Mutating a nanobody against BolA, step by step

The starting design is a nanobody (VHH) modelled against the helices and neighbouring strands of its target, the BolA protein from Pseudomonadota. Every structure and binding outcome here is computed rather than measured.

Target sequence: MGMKDAIAAKLTAGLSPTHLSVTDESDRHIGHSGWREGGETHFRVDITSPAFAGKSRIERHRMVNALLAEEFARGMHALAVTARAPGE

Starting design: QLQLQESGPGLVKPSETLSLTCTVSGGSIDDDDYQWSWIRQPPGKGLEWIGHILFGEFPIYNPSLKNRVTISVDTSKNQFSLKLSSVTAADTAVYYCARADLHYLYFDSRGQGTLVTVSS

A model of the two together, with the target as the first chain:
Amino acid sequence: MGMKDAIAAKLTAGLSPTHLSVTDESDRHIGHSGWREGGETHFRVDITSPAFAGKSRIERHRMVNALLAEEFARGMHALAVTARAPGE
Amino acid sequence: QLQLQESGPGLVKPSETLSLTCTVSGGSIDDDDYQWSWIRQPPGKGLEWIGHILFGEFPIYNPSLKNRVTISVDTSKNQFSLKLSSVTAADTAVYYCARADLHYLYFDSRGQGTLVTVSS
Repeated sequence: MGMKDAIAAKLTAGLSPTHLSVTDESDRHIGHSGWREGGETHFRVDITSPAFAGKSRIERHRMVNALLAEEFARGMHALAVTARAPGE
Repeated sequence: QLQLQESGPGLVKPSETLSLTCTVSGGSIDDDDYQWSWIRQPPGKGLEWIGHILFGEFPIYNPSLKNRVTISVDTSKNQFSLKLSSVTAADTAVYYCARADLHYLYFDSRGQGTLVTVSS
């Protein structure tokens, strides 16, 4: 299972989103120092979930990052998150 | 010009705790636009993510290390730290601290690294 699909599966199972977009942005970062080459290192997540209702921006980022610890261990270097509750 | 510098003992005995500090200059450790990470490279191997801390308070750890690792922040000293308990020879590595931009996903800075050897 590729990294993009793994991220989507983890977030779907953990947060039951009404909208989810996972984008591999690694090609914008080719040539930056020190990290594994060959893609699948930098991802952007745009997610809408009822689980975020009443949660601060900080809590929403924590919830997403906690679900993806294995993906960080597999080589994801950075994760940009936009997290909304429905209706936001 | 953000700078990160690792410091701490270069030699740690087996079963003890490895303790490193990353001192940040030219930027602020509590900036919500960045994550602050520890990574390591064992001899002859690739980089291994140890963990990172978000917003100065939320660490996320590599599942293979999470029972032994603590990452913490001291905002008054503009520092973040790594403790790795119960070390063995497998923990010998060059240890790096790093910053990544959470908005644009640029990996924009890393320390030069510090070798930690686990040996009797």

Numbering runs sequentially along each chain, not by an antibody scheme. Target residues are labelled as such; all others are the binder's.

In CDR2, Leu54, Phe55, Phe58 and Ile60 lie along the target helix from Ile58 to Ala69, while His52 hydrogen-bonds to target Asn65. Framework Trp49 covers target Ala69, Phe72 and Ala73. In CDR3, Leu105 rests on the target's strands, and Phe107 meets target Ser33 and Trp35. Each step mutates the best design so far, and only improvements are carried forward.

1. What happens to binding with aspartate 32 to glycine, aspartate 33 to glutamate and phenylalanine 55 to glutamine? Prediction: It likely goes down. Glu33 gains a salt bridge to target Arg57, but Gln55 gives up the ring's packing against target Ile58 and His61. The lost nonpolar contact may outweigh the new charge pair.

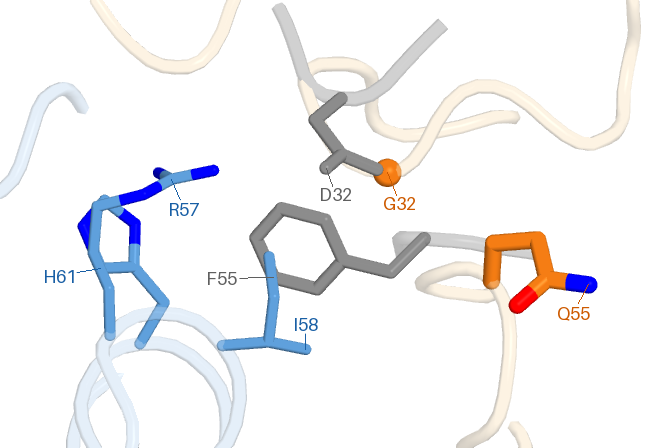
Phenylalanine 55 to glutamine and aspartate 32 to glycine (old side chains gray, new orange), with target Arg57, Ile58 and His61 (blue). Each close-up shows one of several predicted models, with close polar atoms joined by dashes; the discussion ignores those that don't recur across predictions.

2. Would aspartate 32 to glycine with leucine 105 to tyrosine be preferred over the best design so far? Prediction: No; they bind about equally. Tyr105 hydrogen-bonds to target Glu25 and lies against target Arg44, perhaps offsetting the loss of leucine's contacts with target Phe43, Ala78 and Leu79. Position 32 has little contact to lose.

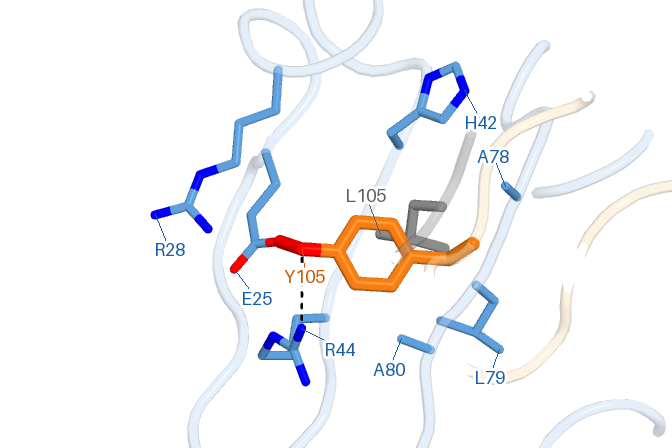
Leucine 105 to tyrosine, with target Glu25, Arg44 and Ala80.

3. Pick the word for binding after aspartate 33 to threonine, phenylalanine 55 to leucine and histidine 103 to phenylalanine: stronger or weaker? Prediction: Weaker. Leu55 makes no lasting contact, suggesting that hydrophobicity alone cannot replace the ring. Position 103 also trades a backbone hydrogen bond to target Arg44 for packing against target Arg57.

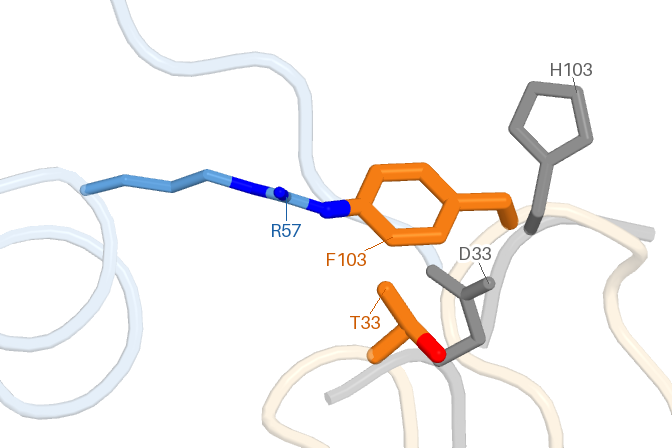
Histidine 103 to phenylalanine and aspartate 33 to threonine, with target Arg57.

4. How does binding respond to histidine 52 to valine, phenylalanine 55 to methionine and alanine 98 to tyrosine? Prediction: It likely falls. Val52 loses target Asn65 and Phe72, while Met55 keeps target Ile58 but loses target His61. Gains elsewhere, including Tyr98 against target Trp35 and His77, apparently cannot compensate.

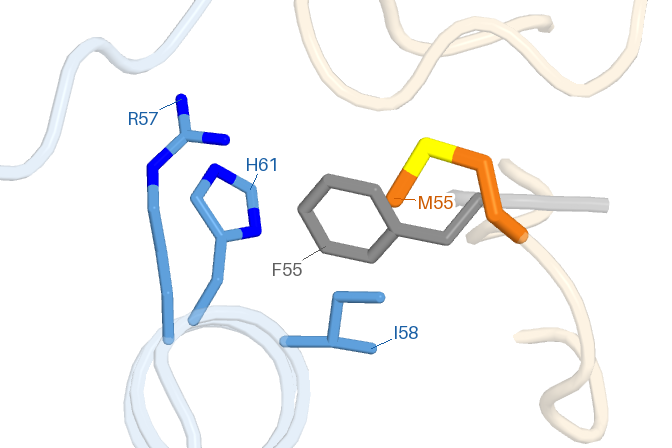
Phenylalanine 55 to methionine, with target Arg57, Ile58 and His61.

5. Would histidine 52 to isoleucine with leucine 105 to histidine be preferred? Prediction: No, the best design so far binds far better. The variant cannot be placed reliably, so its contacts are unknown. Isoleucine cannot supply the side-chain hydrogen bond to target Asn65, which may contribute.

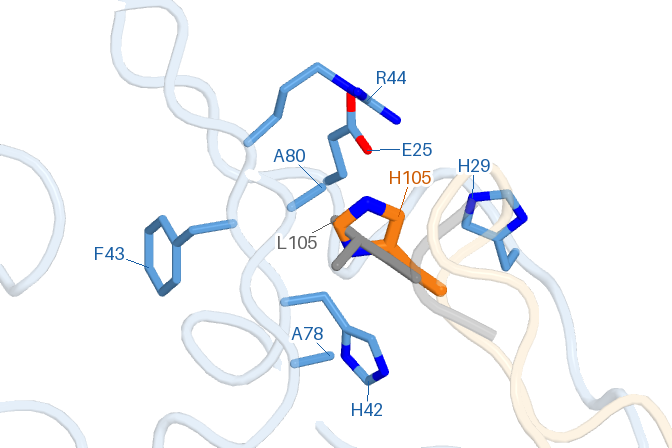
Leucine 105 to histidine, with target Glu25, His42 and Phe43.

6. Is binding stronger or weaker after leucine 54 to aspartate and phenylalanine 58 to tryptophan? Prediction: Weaker. Asp54 leaves target Asn65 for a salt bridge with target Arg62, Trp58 misses target Ile58, and Phe55 loses target His61. Close packing seems to matter more here than an added charge pair.

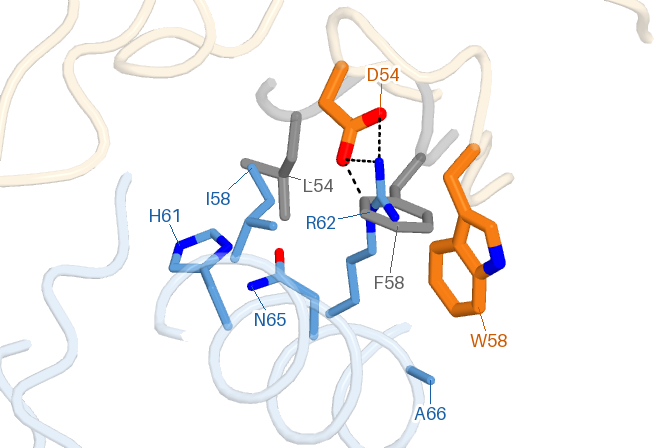
Leucine 54 to aspartate and phenylalanine 58 to tryptophan, with target Ile58, Arg62 and Asn65.

7. What happens to binding with glutamine 35 to isoleucine and phenylalanine 58 to aspartate? Prediction: It likely drops sharply. No dependable binding arrangement emerges. Removing the ring that covers target Ile58 and Arg62 is one plausible cause.

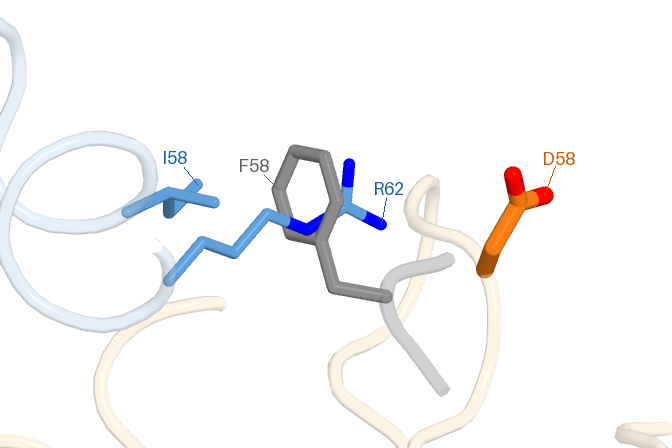
Phenylalanine 58 to aspartate, with target Ile58 and Arg62.

8. Would histidine 52 to leucine, leucine 102 to isoleucine and leucine 105 to glutamine make a preferable binder? Prediction: No, the best design so far binds better. Leu52 keeps target Phe72 but loses the hydrogen bond to target Asn65. Ile102 reaches target His61, and Gln105 bonds to the backbone of target Leu79 while losing target Glu25 and Phe43. The losses seem to dominate.

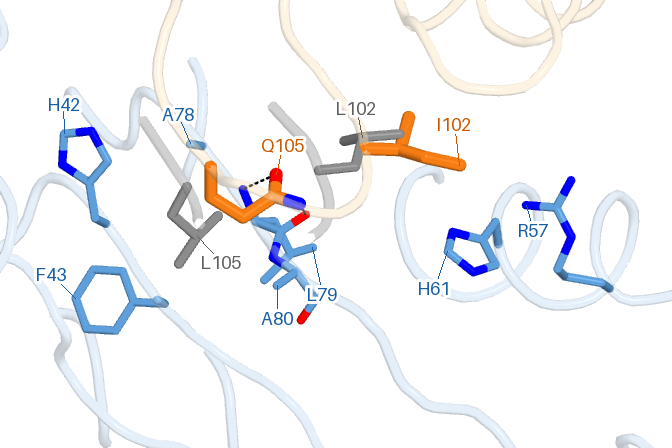
Leucine 105 to glutamine and leucine 102 to isoleucine, with target His42, His61 and Leu79.

9. Which word fits binding after histidine 52 to phenylalanine and isoleucine 60 to methionine: stronger or weaker? Prediction: Far weaker. The placement is too uncertain to explain why. Phenylalanine lacks histidine's hydrogen-bonding nitrogens, and flexible methionine may fit the helix less snugly.

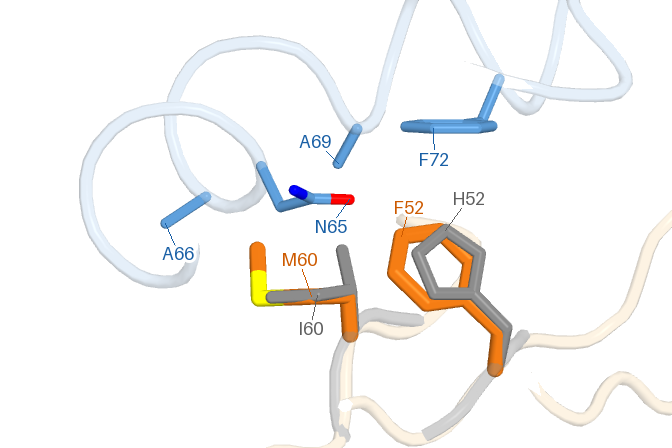
Isoleucine 60 to methionine and histidine 52 to phenylalanine, laid onto the earlier design's pose, with target Asn65, Ala69 and Phe72.

10. What do leucine 54 to serine and tyrosine 104 to aspartate do to binding? Prediction: It likely goes down. Small, polar Ser54 no longer reaches target Asn65, and Phe58 loses target Ile58, suggesting a looser fit on the helix. Asp104 only grazes target Arg44.

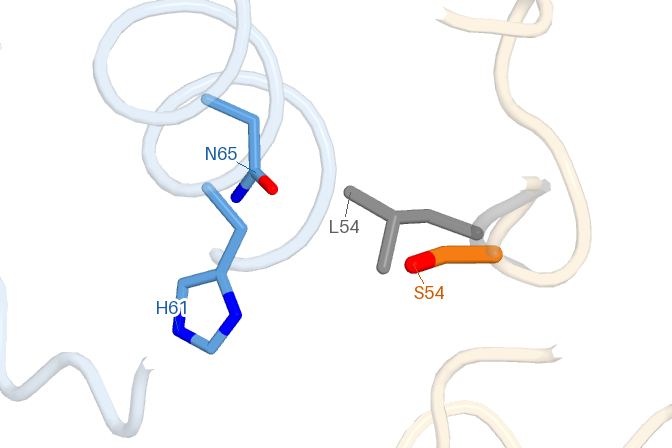
Leucine 54 to serine, with target His61 and Asn65.

11. Would leucine 54 to alanine with phenylalanine 107 to isoleucine be preferred? Prediction: No, the best design so far binds much better. Both mutations shrink side chains that touch the target, at its Asn65 and at its Ser33 and Trp35. Without a trustworthy model of the complex, the cause stays open.

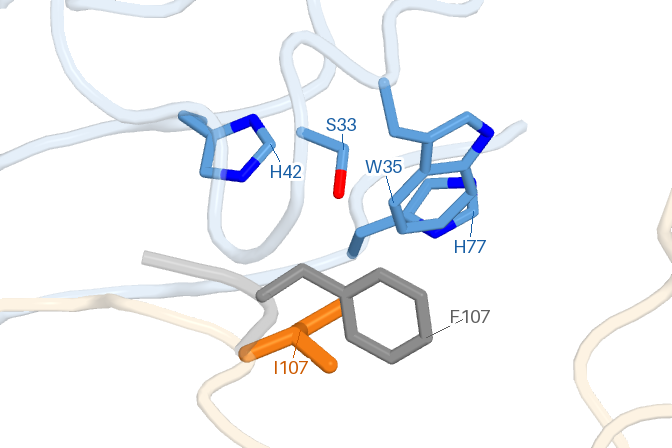
Phenylalanine 107 to isoleucine, with target Ser33 and Trp35.

12. Is binding stronger or weaker with glutamine 35 to tryptophan and histidine 52 to serine? Prediction: Far weaker. How this variant sits is unclear. Serine may be too short to span target Asn65 and Phe72, and tryptophan may crowd the area around target His77.

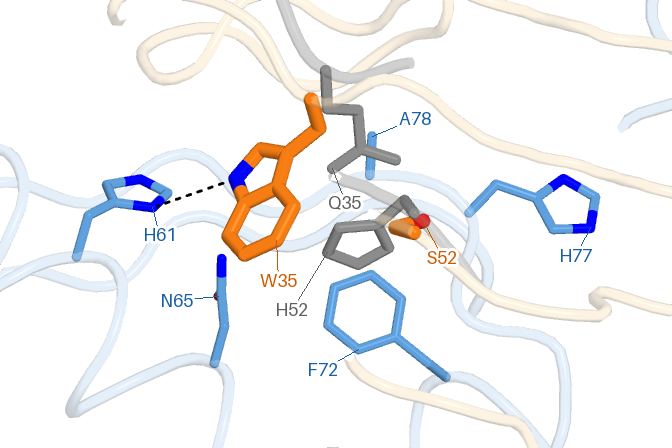
Glutamine 35 to tryptophan and histidine 52 to serine, with target Asn65, Phe72 and His77.

13. What happens to binding with isoleucine 60 to histidine and tyrosine 104 to leucine? Prediction: It likely declines. His60 retains target Asn65 and Ala66 but loses target Ala69, whose methyl group probably suits an aliphatic partner. Position 104 loses only glancing contacts.

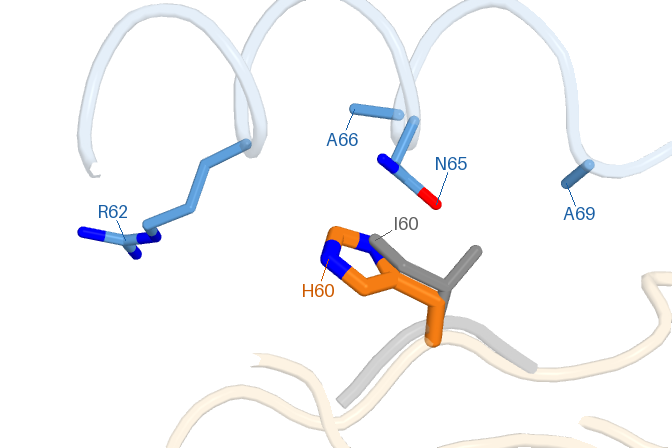
Isoleucine 60 to histidine, with target Asn65, Ala66 and Ala69.

14. Would glutamine 35 to tyrosine with leucine 105 to valine be preferred? Prediction: Yes, it binds better and becomes the best design so far. Where Gln35 merely brushes target His77, Tyr35 hydrogen-bonds to the backbone of target Leu79. Val105 preserves much of leucine's packing, while Leu102 gains target His61 and pairs backbone to backbone with target Val81. These bonds along the strand may explain the gain.

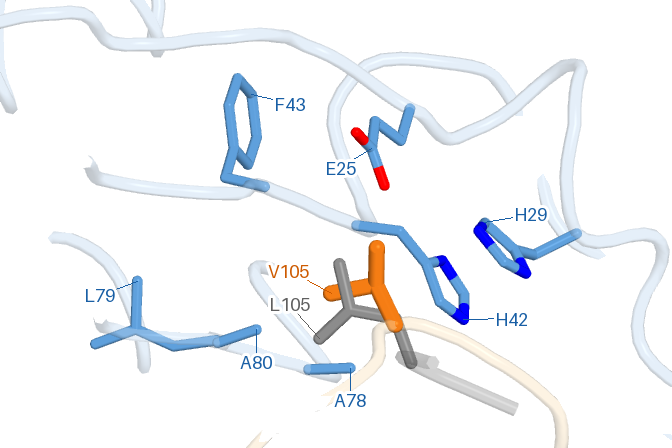
Leucine 105 to valine, with target Glu25, His42, Phe43 and Ala80.

15. Pick the word for binding after histidine 103 to aspartate and tyrosine 106 to aspartate: stronger or weaker? Prediction: Stronger, so both mutations are kept. His103 by now hydrogen-bonds to target Arg57; Asp103 forms a salt bridge there and adds a hydrogen bond to target His61. Its negative charge plausibly suits this basic patch. Position 106 also exchanges packing against target His29 for a backbone hydrogen bond to it.

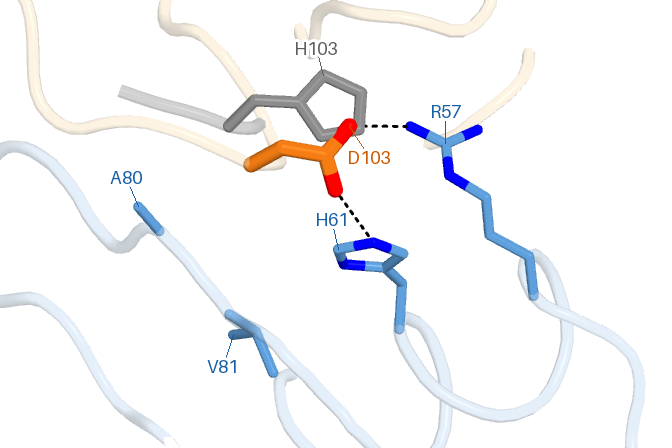
Histidine 103 to aspartate, with target Arg57 and His61.

16. How does binding respond to aspartate 32 to glutamate and tyrosine 104 to glutamate? Prediction: It likely stays put, and neither mutation is kept. Position 32 bonds to target Arg57 through its backbone either way. Glu104 gains a salt bridge with target Arg44, perhaps offset by the cost of shedding water.

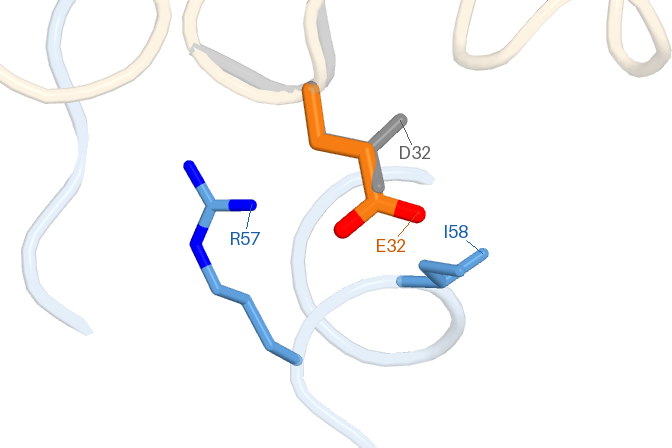
Aspartate 32 to glutamate, with target Arg57 and Ile58.

17. Would aspartate 103 to glycine, valine 105 to alanine and aspartate 106 to leucine make a preferable binder? Prediction: No, the best design so far binds better. Gly103 gives up the links to target Arg57 and His61, Ala105 only skims the surface valine covers, and Leu106 loses the bond to target His29. Any of these losses could contribute.

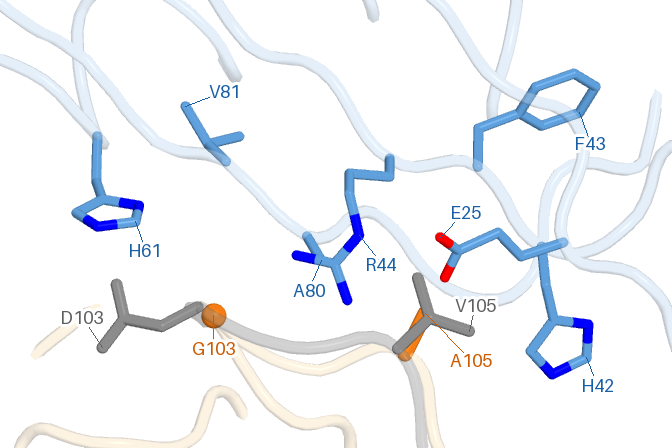
Valine 105 to alanine and aspartate 103 to glycine, with target Glu25, Arg44 and His61.

18. Is binding stronger or weaker after aspartate 32 to tyrosine and phenylalanine 55 to tyrosine? Prediction: Far weaker. The binder shifts: Tyr32 settles against target Ile58, Tyr55 disengages, and Tyr35 loses its bond to target Leu79. Either the bulk at 32 or the hydroxyl at 55 may force the move.

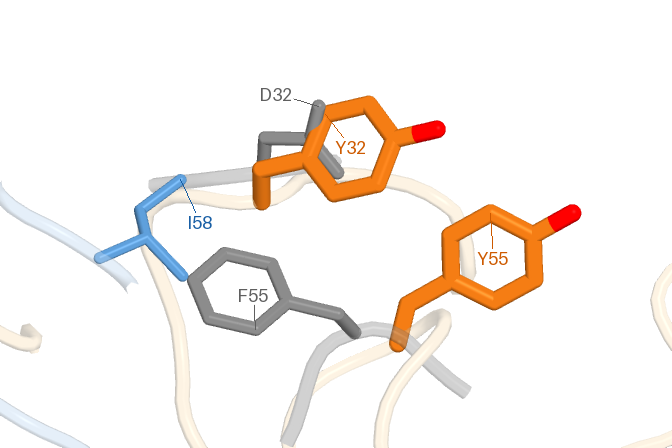
Phenylalanine 55 to tyrosine and aspartate 32 to tyrosine, with target Ile58 and the old binder laid onto the new pose.

19. What happens to binding with proline 59 to threonine, alanine 100 to asparagine and phenylalanine 107 to glutamate? Prediction: It likely goes up, and all three mutations are kept. The contacts do not explain this. Thr59 has no lasting partner, Asn100 only brushes target His77 and Ala78, and Glu107 loses the ring's contact, by now with target His32.

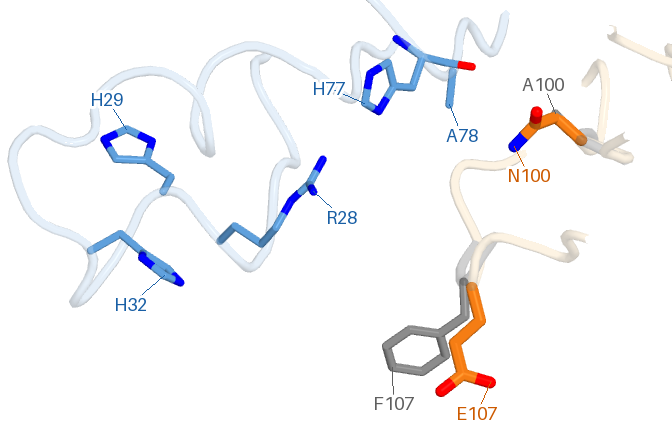
Phenylalanine 107 to glutamate and alanine 100 to asparagine, with target His32, His77 and Ala78.

The best design overall combines the mutations of steps 14, 15 and 19. It is predicted to bind far better than the starting design, with a confidently modelled interface.

Final design: QLQLQESGPGLVKPSETLSLTCTVSGGSIDDDDYYWSWIRQPPGKGLEWIGHILFGEFTIYNPSLKNRVTISVDTSKNQFSLKLSSVTAADTAVYYCARNDLDYVDEDSRGQGTLVTVSS

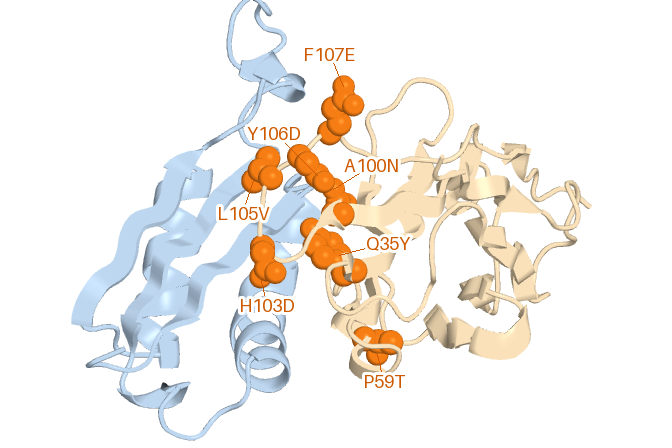
The whole final complex, with the target pale blue, the binder pale orange and side chains that differ from the start as orange spheres.

What does this target want from a binder? Along its helices, the predictions favor close nonpolar packing: phenylalanines at 55 and 58 around target Ile58, aliphatic Leu54 and Ile60 beside target Asn65, and His52 both hydrogen-bonding to target Asn65 and touching target Phe72. Trp49 extends this surface, though no step tests it.

Along the strands, they favor Tyr35 and the Leu102 backbone bonding to the target's backbone, with a medium-sized hydrophobic residue such as valine at 105, where tyrosine also seems tolerated. Near target Arg57 they favor acidic partners, supplied by Asp33 and Asp103.

The predictions argue against trading helix packing for salt bridges, or cutting 103 and 105 down to tiny residues. Every variant that replaces position 52, 54, 55, 58 or 60 is predicted to bind worse, although each carries other mutations, so no single residue's contribution is isolated.